The target was a ketosteroid isomerase-like protein.

Target sequence: MAERPEDVAPVFADRFNSGDPAAVAELYEEGAVFVPSPGTPLTGADAHAANARFMALGLPIKVAPRHVYTSGDLALLIVDWVIEGEAAEGPVRVEGTATDVARRGPDGRWRYVLDNPSGTAASGA

Starting minibinder sequence: SREEIIEAKIKRDKTIIREAKRIAKQVREDGMLDDEIKEGILQVLAALIKVAAKIIEELEEILK

Co-folded model of the target and the binder:
């Protein structure tokens, strides 16, 4: 689990790359919003299923936190990411800059409240 | 205690609003961020605040 706000994305990448959807789901607060594409917010079981579907592609993710803005138990995370590898139909490379929000829980561990891989490309911009 | 859990969620969401506003100030004042990126970030924070306020309203209604 992430003990610092800057650790959330690296821990996510490690668990994502291990292919364990339950381990990935532990990084999200209940009710956390996942936005896999602009204008498509998902919560609960739908959000976890979307993450599992991405993981099932078998393509690794690399993450690089660029900026972290923290106030108390809340942090805004600007994270560069890339998913690349060999898919059945050839090489794949998808990349972006996420604008994520994480919160420190009572256990001292940081979890996503908003996982927004498209960043500022949301339809409400 | 269900009521204690709900009250804790309300308190945490009220805190998220205050902290998100403080982060918005940090972002506005960061001279190294491009203005277009700042605006996008501020819109994300505003959306987060709106969602938290809605959740607080719904949870407070349950306690009444």

All structures and binding outcomes described here were computed, not measured.

## Candidate 1

The prediction flagged p.Ala20Tyr + p.Ile23Trp for a large affinity loss against the baseline, the best design so far and at this point the starting sequence. In the binder's first helix, Ala20 had grazed target Leu74, while Ile23 had packed against target Tyr69, Ser71, Leu74, Ala75 and Leu76. The variant could not be placed reliably on the target; two aromatic side chains may have overcrowded this patch.

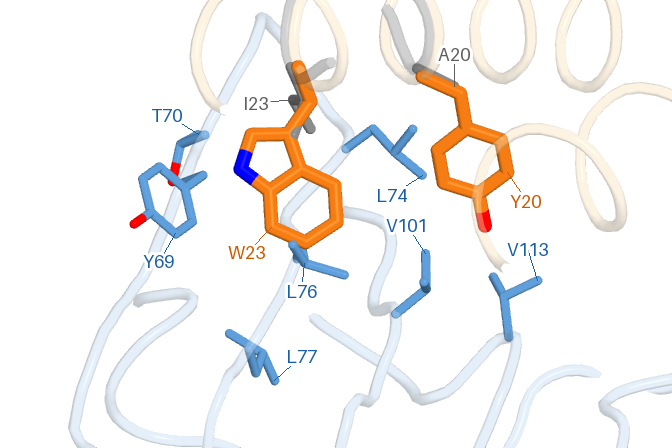
p.Ala20Tyr + p.Ile23Trp overlaid on the baseline pose, with old side chains gray, new ones orange and target residues, including Tyr69, Leu74 and Leu76, blue. These views use one predicted model apiece and draw its polar contacts as dashes; the text counts only contacts that most of the models share.

## Candidate 2

The predicted consequence of p.Ala20Ile + p.Gly40Leu was greatly weakened binding. Binder Ala20 and Gly40, one in each helix, had only brushed target Leu74 and Thr120, respectively. No dependable complex emerged. Light contact need not mean spare room, and either larger side chain may have held the helices off the target.

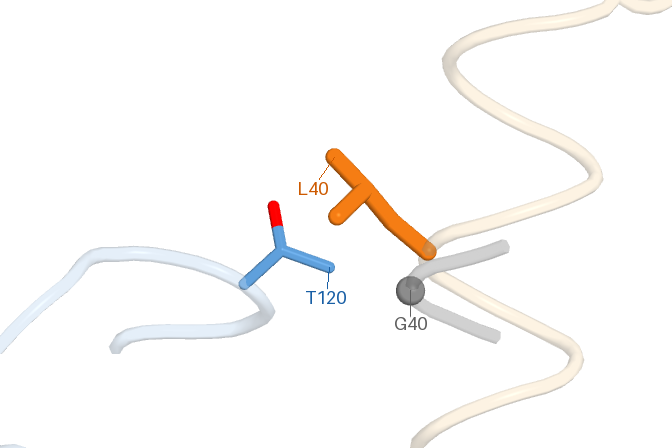
p.Gly40Leu beside target Thr120.

## Candidate 3

According to the prediction, the p.Gln26Val + p.Val44Arg variant bound far worse than the baseline. Binder Gln26 had hydrogen-bonded to the backbone of target Thr70, and Val44, in the second helix, had rested on target Thr99. The new pose was uncertain, but a valine side chain cannot make that hydrogen bond, and arginine may have been too long or too charged for position 44.

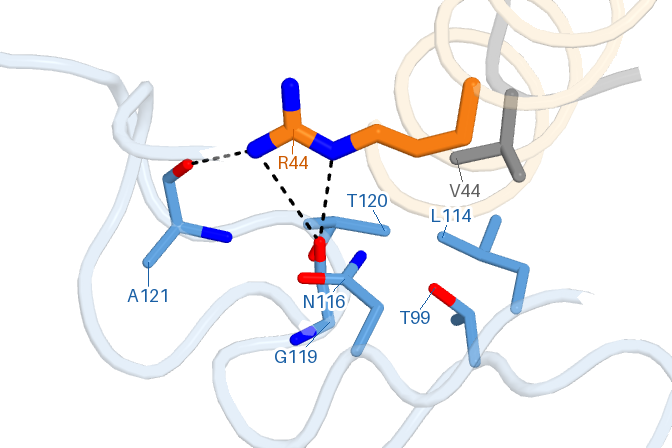
p.Val44Arg with target Thr99, Leu114 and Asn116.

## Candidate 4

The p.Leu45Ala variant's computed affinity sank far below that of the baseline. Leu45, in the binder's second helix, had made only glancing contact with target Leu76, and the alanine variant found no convincing pose. So slight a contact did not explain the loss; the leucine may also have supported packing between the binder's helices.

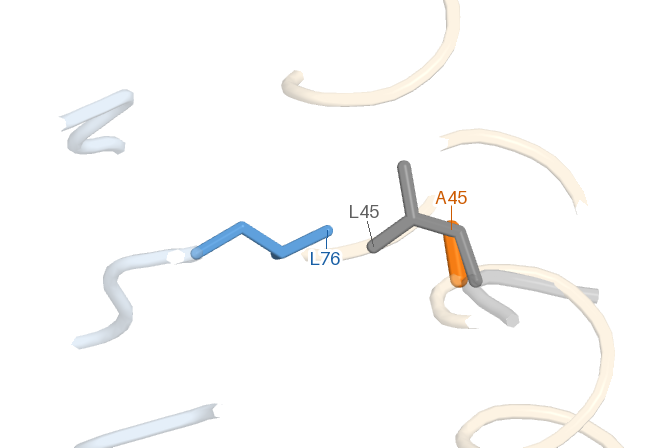
p.Leu45Ala beside target Leu76.

## Candidate 5

Introduced into the baseline, p.Gly40Tyr greatly loosened predicted binding. Binder Gly40 had sat just within reach of target Thr120, and with tyrosine the complex could not be modelled with confidence. Because this mutation came alone, it suggested that a bulky side chain fitted poorly here, consistent with the leucine in candidate 2.

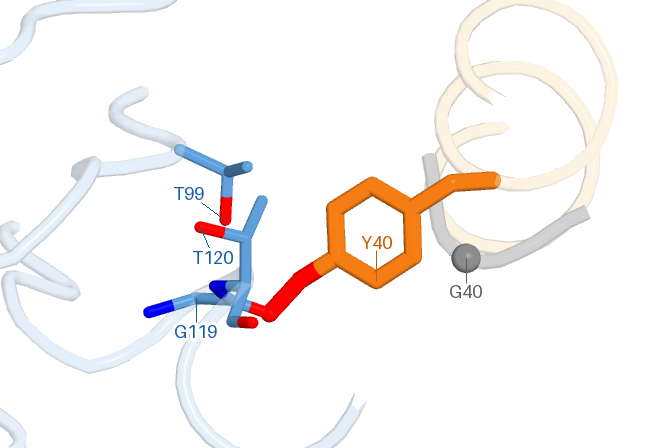
p.Gly40Tyr with target Thr99, Gly119 and Thr120.

## Candidate 6

The binder bearing p.Ile16Val + p.Asp30Thr badly underperformed the baseline in the prediction. Binder Ile16 had leaned on target Leu74, and Asp30, in the loop between the helices, had hydrogen-bonded to target Tyr69. Valine shortened the first side chain, and threonine removed the second's carboxylate. Either could have cost a contact, but no trustworthy pose showed which.

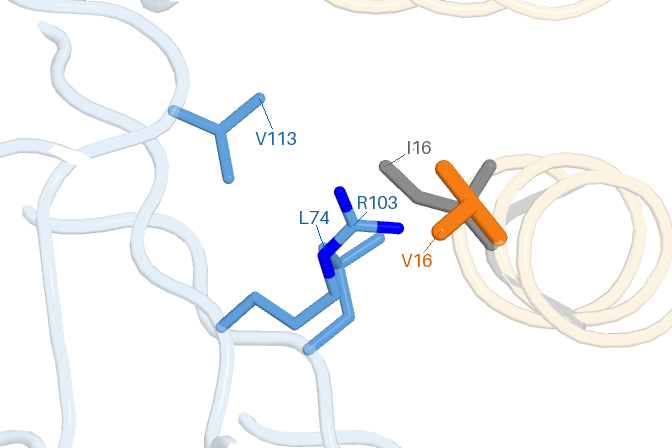
p.Ile16Val with target Leu74, Arg103 and Val113.

## Candidate 7

The model flagged p.Arg12Phe for a large affinity loss. Arg12, in the binder's first helix, had formed a salt bridge with target Glu29 and lain against target Arg103 despite their like charges. Phenylalanine left the binding mode unresolved. Losing the salt bridge presumably outweighed any relief from repulsion.

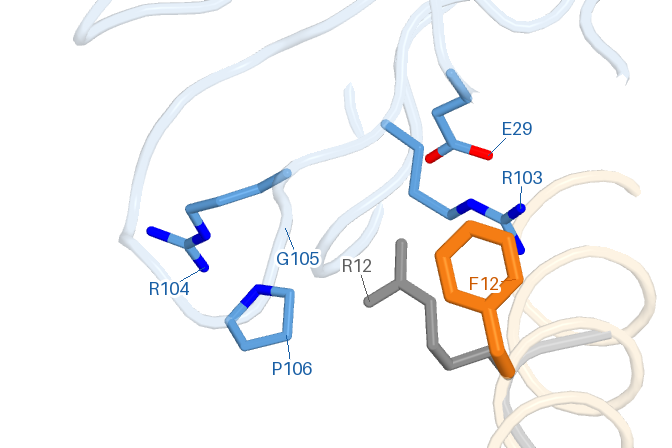
p.Arg12Phe overlaid on the baseline pose, with target Glu29 and Arg103.

## Candidate 8

The computed consequence of p.Glu19Asp + p.Leu33Pro was weakened binding. Binder Glu19 had packed against target Ser71, Gly72 and Leu74 and hydrogen-bonded to the backbone of target Asp73 and Leu74. Leu33, in the binder's loop, had rested on target His67. The new arrangement was uncertain: aspartate may have fallen short of the backbone, or proline may have distorted the loop.

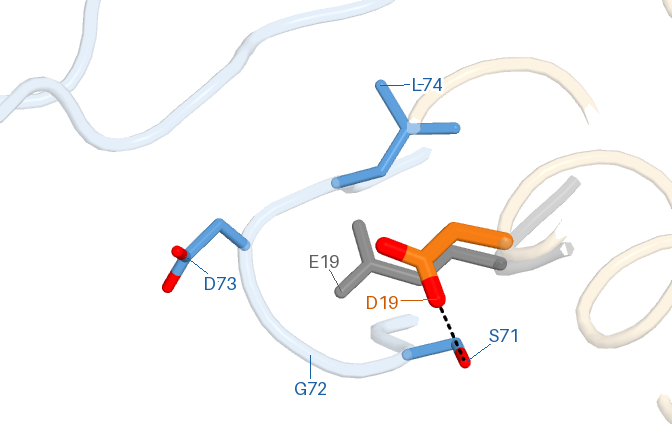
p.Glu19Asp with target Ser71, Gly72, Asp73 and Leu74.

## Candidate 9

According to the prediction, the p.Glu19Gln + p.Leu33Lys variant bound much worse than the baseline. Glutamine kept binder Glu19's length but removed its charge beside the backbone of target Asp73 and Leu74. Lysine put a charge where binder Leu33 had met target His67. With two mutations and no reliable structure, the cause stayed open.

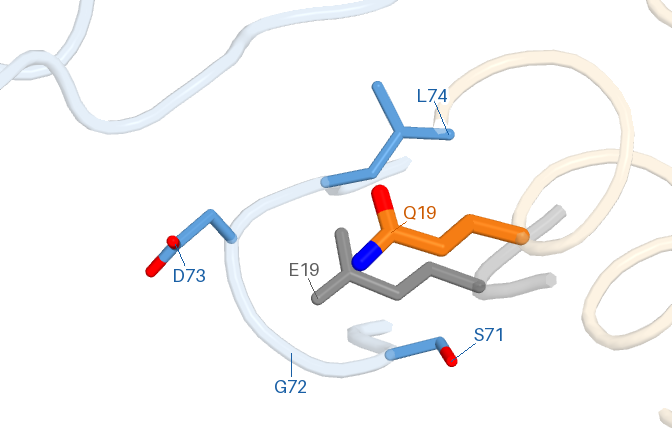
p.Glu19Gln with target Ser71 through Leu74.

## Candidate 10

The p.Asp13Val variant's expected affinity fell far below that of the baseline. Binder Asp13 had made no persistent target contact, and the variant could not be confidently placed, so the contacts offered no explanation. The negative charge may have mattered near target Arg103 or within the binder's first helix.

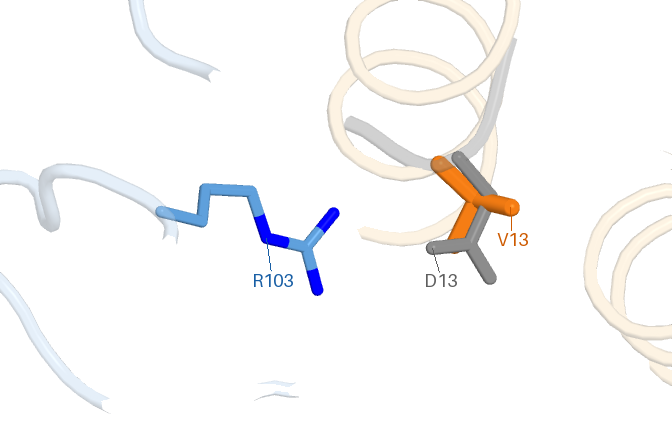
p.Asp13Val overlaid on the baseline pose, with target Arg103.

## Candidate 11

Introduced into the baseline, p.Ile16Met greatly tightened predicted binding. Binder Ile16 had packed only against target Leu74; methionine kept that contact and also reached target Arg103 and Val113. Its longer, flexible side chain probably followed this surface better than branched isoleucine. Although binder Ile23 lost its packing with target Leu76, this variant replaced the starting design as the baseline.

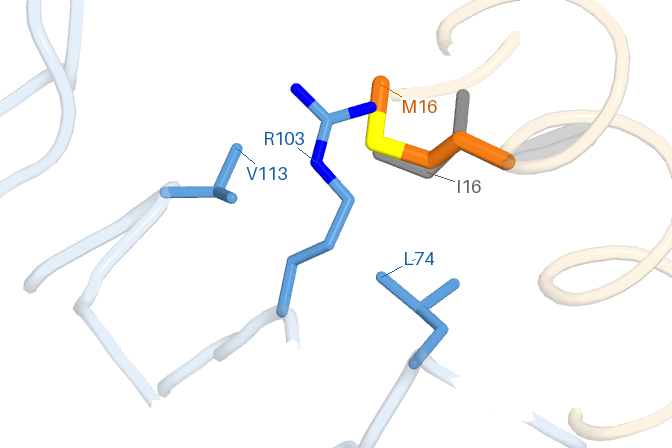
p.Ile16Met with target Leu74, Arg103 and Val113.

## Candidate 12

The binder bearing p.Ile23Arg + p.Val44Glu fell far short of the baseline in the prediction. Binder Ile23 had covered target Tyr69, Thr70, Ser71, Leu74 and Ala75, while Val44 had met target Thr99. No credible pose remained. Both mutations put charges at packed positions, where shedding water was probably costly.

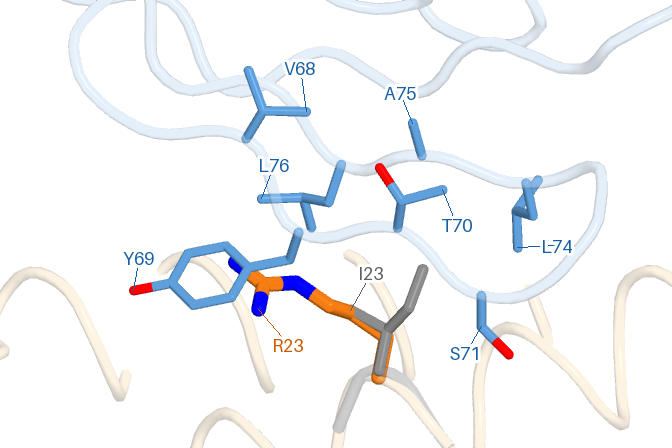
p.Ile23Arg overlaid on the baseline pose, with target Tyr69, Ser71 and Leu74.

## Candidate 13

The prediction flagged p.Gln26Trp + p.Leu45Ile for a large drop in affinity. Tryptophan exchanged binder Gln26's hydrogen bond to the target Thr70 backbone for packing against target Thr70 and Ser71. Binder Leu45 had packed on target Leu76 in this baseline, whereas isoleucine only skimmed it. Binder Ile41 also lost target Leu76, and Ile23 traded target Thr70 for Leu76. The added aromatic surface apparently could not repay these losses.

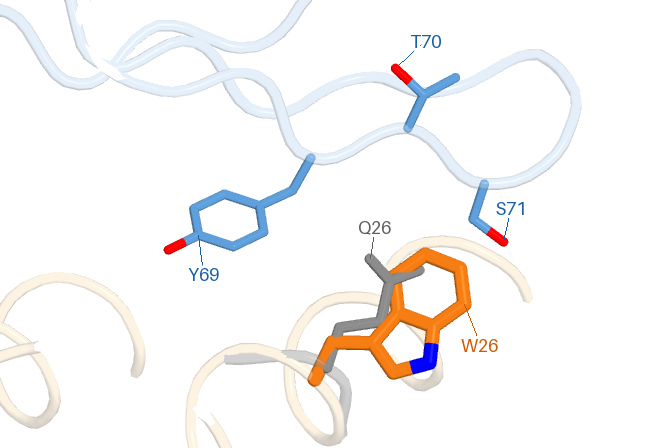
p.Gln26Trp with target Tyr69, Thr70 and Ser71.

## Candidate 14

The modelled consequence of p.Arg22His + p.Leu33Glu was weaker binding. Histidine hydrogen-bonded to target Ser71, which binder Arg22 had hardly reached, and binder Met32 gained packing with target Tyr69. However, binder Leu33 had lain against target His67 and Tyr69, and glutamate held no lasting contact. Losing that nonpolar loop contact plausibly outweighed both gains.

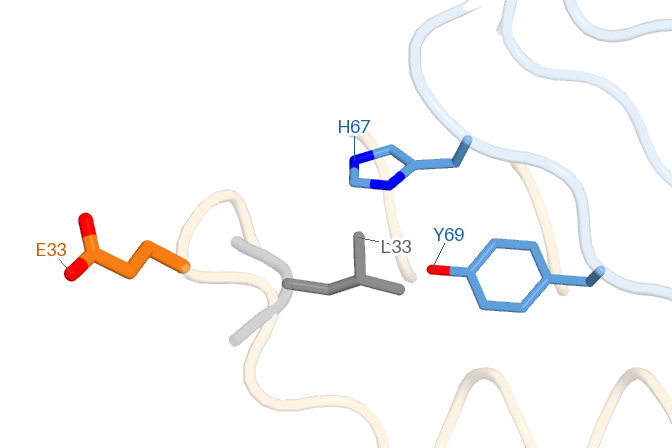
p.Leu33Glu with target His67 and Tyr69.

## Candidate 15

According to the prediction, the p.Val27Trp + p.Gly40Tyr variant bound far worse than the baseline. Binder Val27 had packed against target Tyr69, and Gly40 had grazed target Thr120; the variant had no well-defined pose. Tyrosine at position 40 had already been damaging alone, so this result said little about tryptophan at 27.

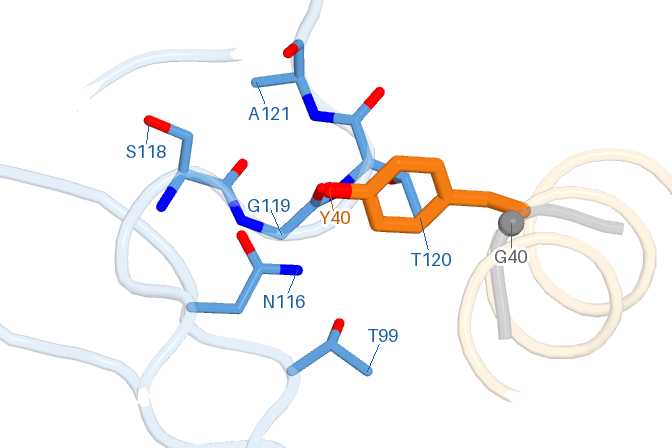
p.Gly40Tyr overlaid on the baseline pose, with target Thr99, Gly119 and Thr120.

## Candidate 16

The p.Ala47Leu + p.Ile55Arg variant's predicted affinity rose above that of the baseline. Neither position, both in the binder's second helix, had consistently touched the target. Leu47 now packed against target Leu114, whereas Arg55 lay near the like charge of target Arg103. Binder Val44 shifted from target Thr99 to Leu114 and Asn116, and binder Ile41 picked up target Thr99. Added nonpolar packing seemed the likelier benefit, but neither mutation was tested alone. Both were carried forward.

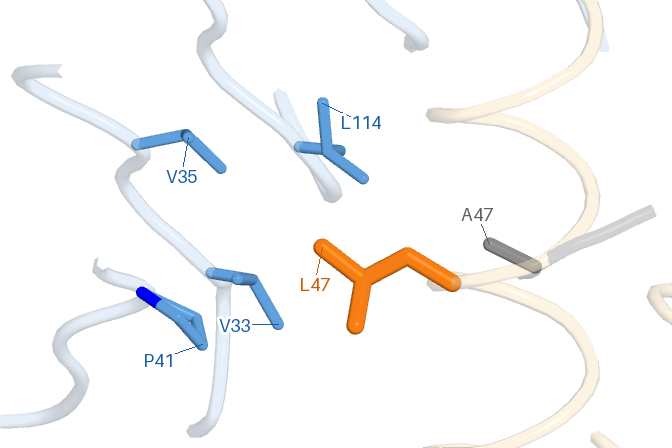
p.Ala47Leu with target Val33, Val35, Pro41 and Leu114.

## Candidate 17

Introduced into the baseline, p.Ile41Gly + p.Val44Thr tightened modelled binding. Binder Ile41 had packed against target Leu76, Ile78 and Thr99; glycine merely brushed Leu76 and Thr99. Binder Val44 had rested on target Leu114 and Asn116. Threonine, similar in shape but bearing a hydroxyl, packed against target Thr99 and Leu114 and hydrogen-bonded to Asn116 and to both the side chain and backbone of Thr99.

Elsewhere, binder Leu33, Ile37 and Leu48 gained packing with target His67, Ile78 and Leu114, respectively, while binder Met16 lost target Val113. The hydroxyl may have satisfied a polar patch while glycine let the helix settle, but their effects were not separated. Both entered the baseline.

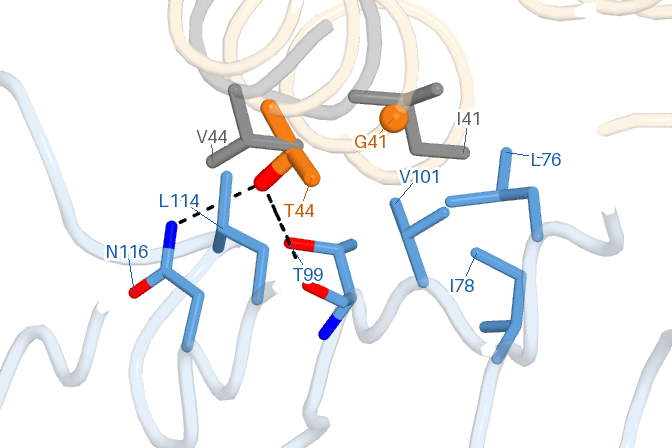
p.Ile41Gly + p.Val44Thr with target Leu76, Ile78, Thr99, Leu114 and Asn116.

## Candidate 18

The binder bearing p.Glu19Gly + p.Gly41Asp underperformed the baseline in the prediction. Binder Glu19 had hydrogen-bonded to target Ser71 and packed against Ser71 and Leu74, which glycine scarcely touched. Aspartate turned binder position 41's light contacts into packing with target Leu76 and Ile78, probably poor company for a charge. Binder Met16 regained target Val113, but Leu33 lost target His67, and Thr44 lost its bond to the target Thr99 backbone. Either mutation could have been responsible.

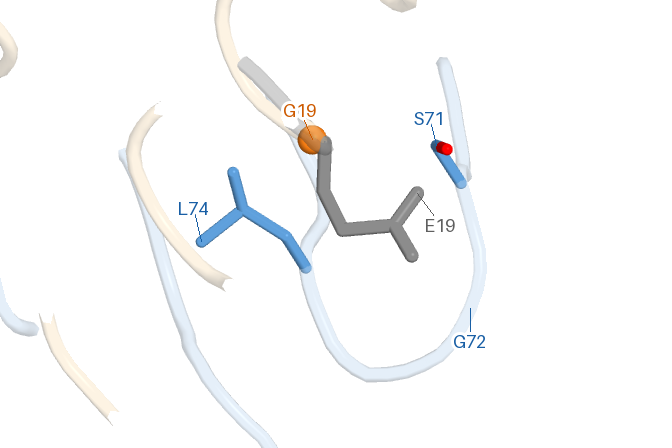
p.Glu19Gly with target Ser71, Gly72 and Leu74.

## Candidate 19

The model flagged p.Glu19Phe as roughly neutral for affinity. Phenylalanine gave up binder Glu19's hydrogen bond to target Ser71 but spread across target Ser71, Gly72, Asp73 and Leu74. Broader packing apparently compensated, suggesting that this position did not require a charge. The baseline kept glutamate.

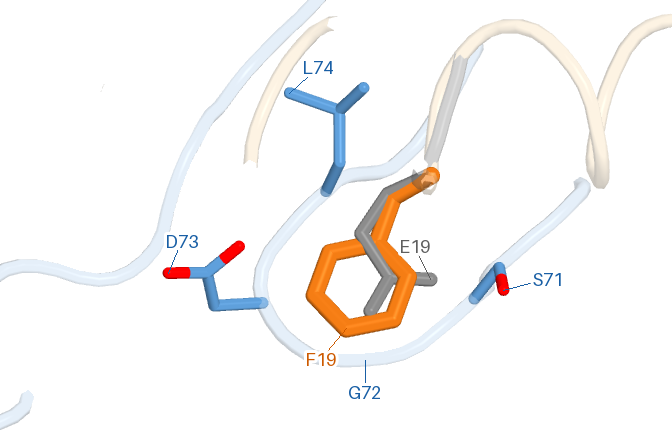
p.Glu19Phe with target Ser71, Gly72, Asp73 and Leu74.

## The resulting design

The best design was candidate 17, carrying p.Ile16Met + p.Ile41Gly + p.Val44Thr + p.Ala47Leu + p.Ile55Arg. It was predicted to bind far better than the start, with a confidently modelled interface.

Final sequence: SREEIIEAKIKRDKTMIREAKRIAKQVREDGMLDDEIKEGGLQTLALLIKVAAKRIEELEEILK

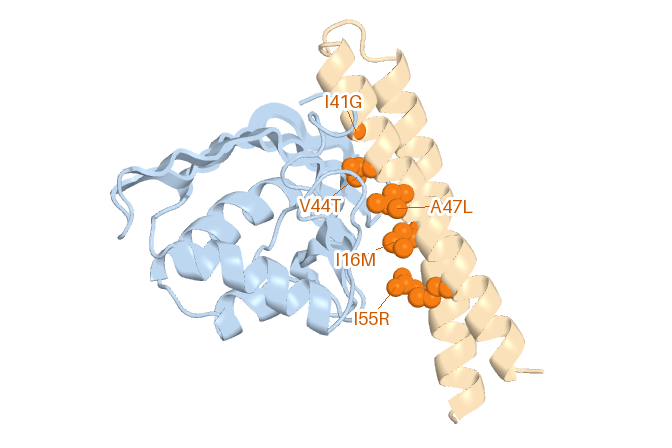
The final complex, with the target pale blue, the binder pale orange and side chains that differ from the start as orange spheres.

On the binder's first helix, the predictions favored Arg12 and Asp13, which formed salt bridges with target Glu29 and Arg103, respectively, in the final model. They favored flexible, nonpolar methionine at 16, against target Leu74 and Arg103, the only gain traced to a single mutation. Position 19 accepted glutamate or phenylalanine. The best design also retained nonpolar Ile23, Val27 and Leu33 over the target surface spanning His67 to Leu76, with hydrogen bonds from binder Gln26 and Asp30 to target Thr70 and Tyr69.

On the second helix, the predictions favored glycine at 40 and leucine at 45, the latter against target Leu76, while binder Leu48 covered target Val101, Val113 and Leu114. Binder Gly41 and Thr44 were favored as a pair, with the small polar threonine bonding to target Thr99 and Asn116. So were binder Leu47 and Arg55, with the leucine on target Leu114.

The predictions argued against nonpolar replacements at binder positions 12 and 13, bulk at 40 and trimming Leu45. On the less direct evidence of paired mutations, they also disfavored larger side chains at 20 and 23, loss of the hydrogen bonds at 26 and 30, and charges at 23, 33, 41 and 44.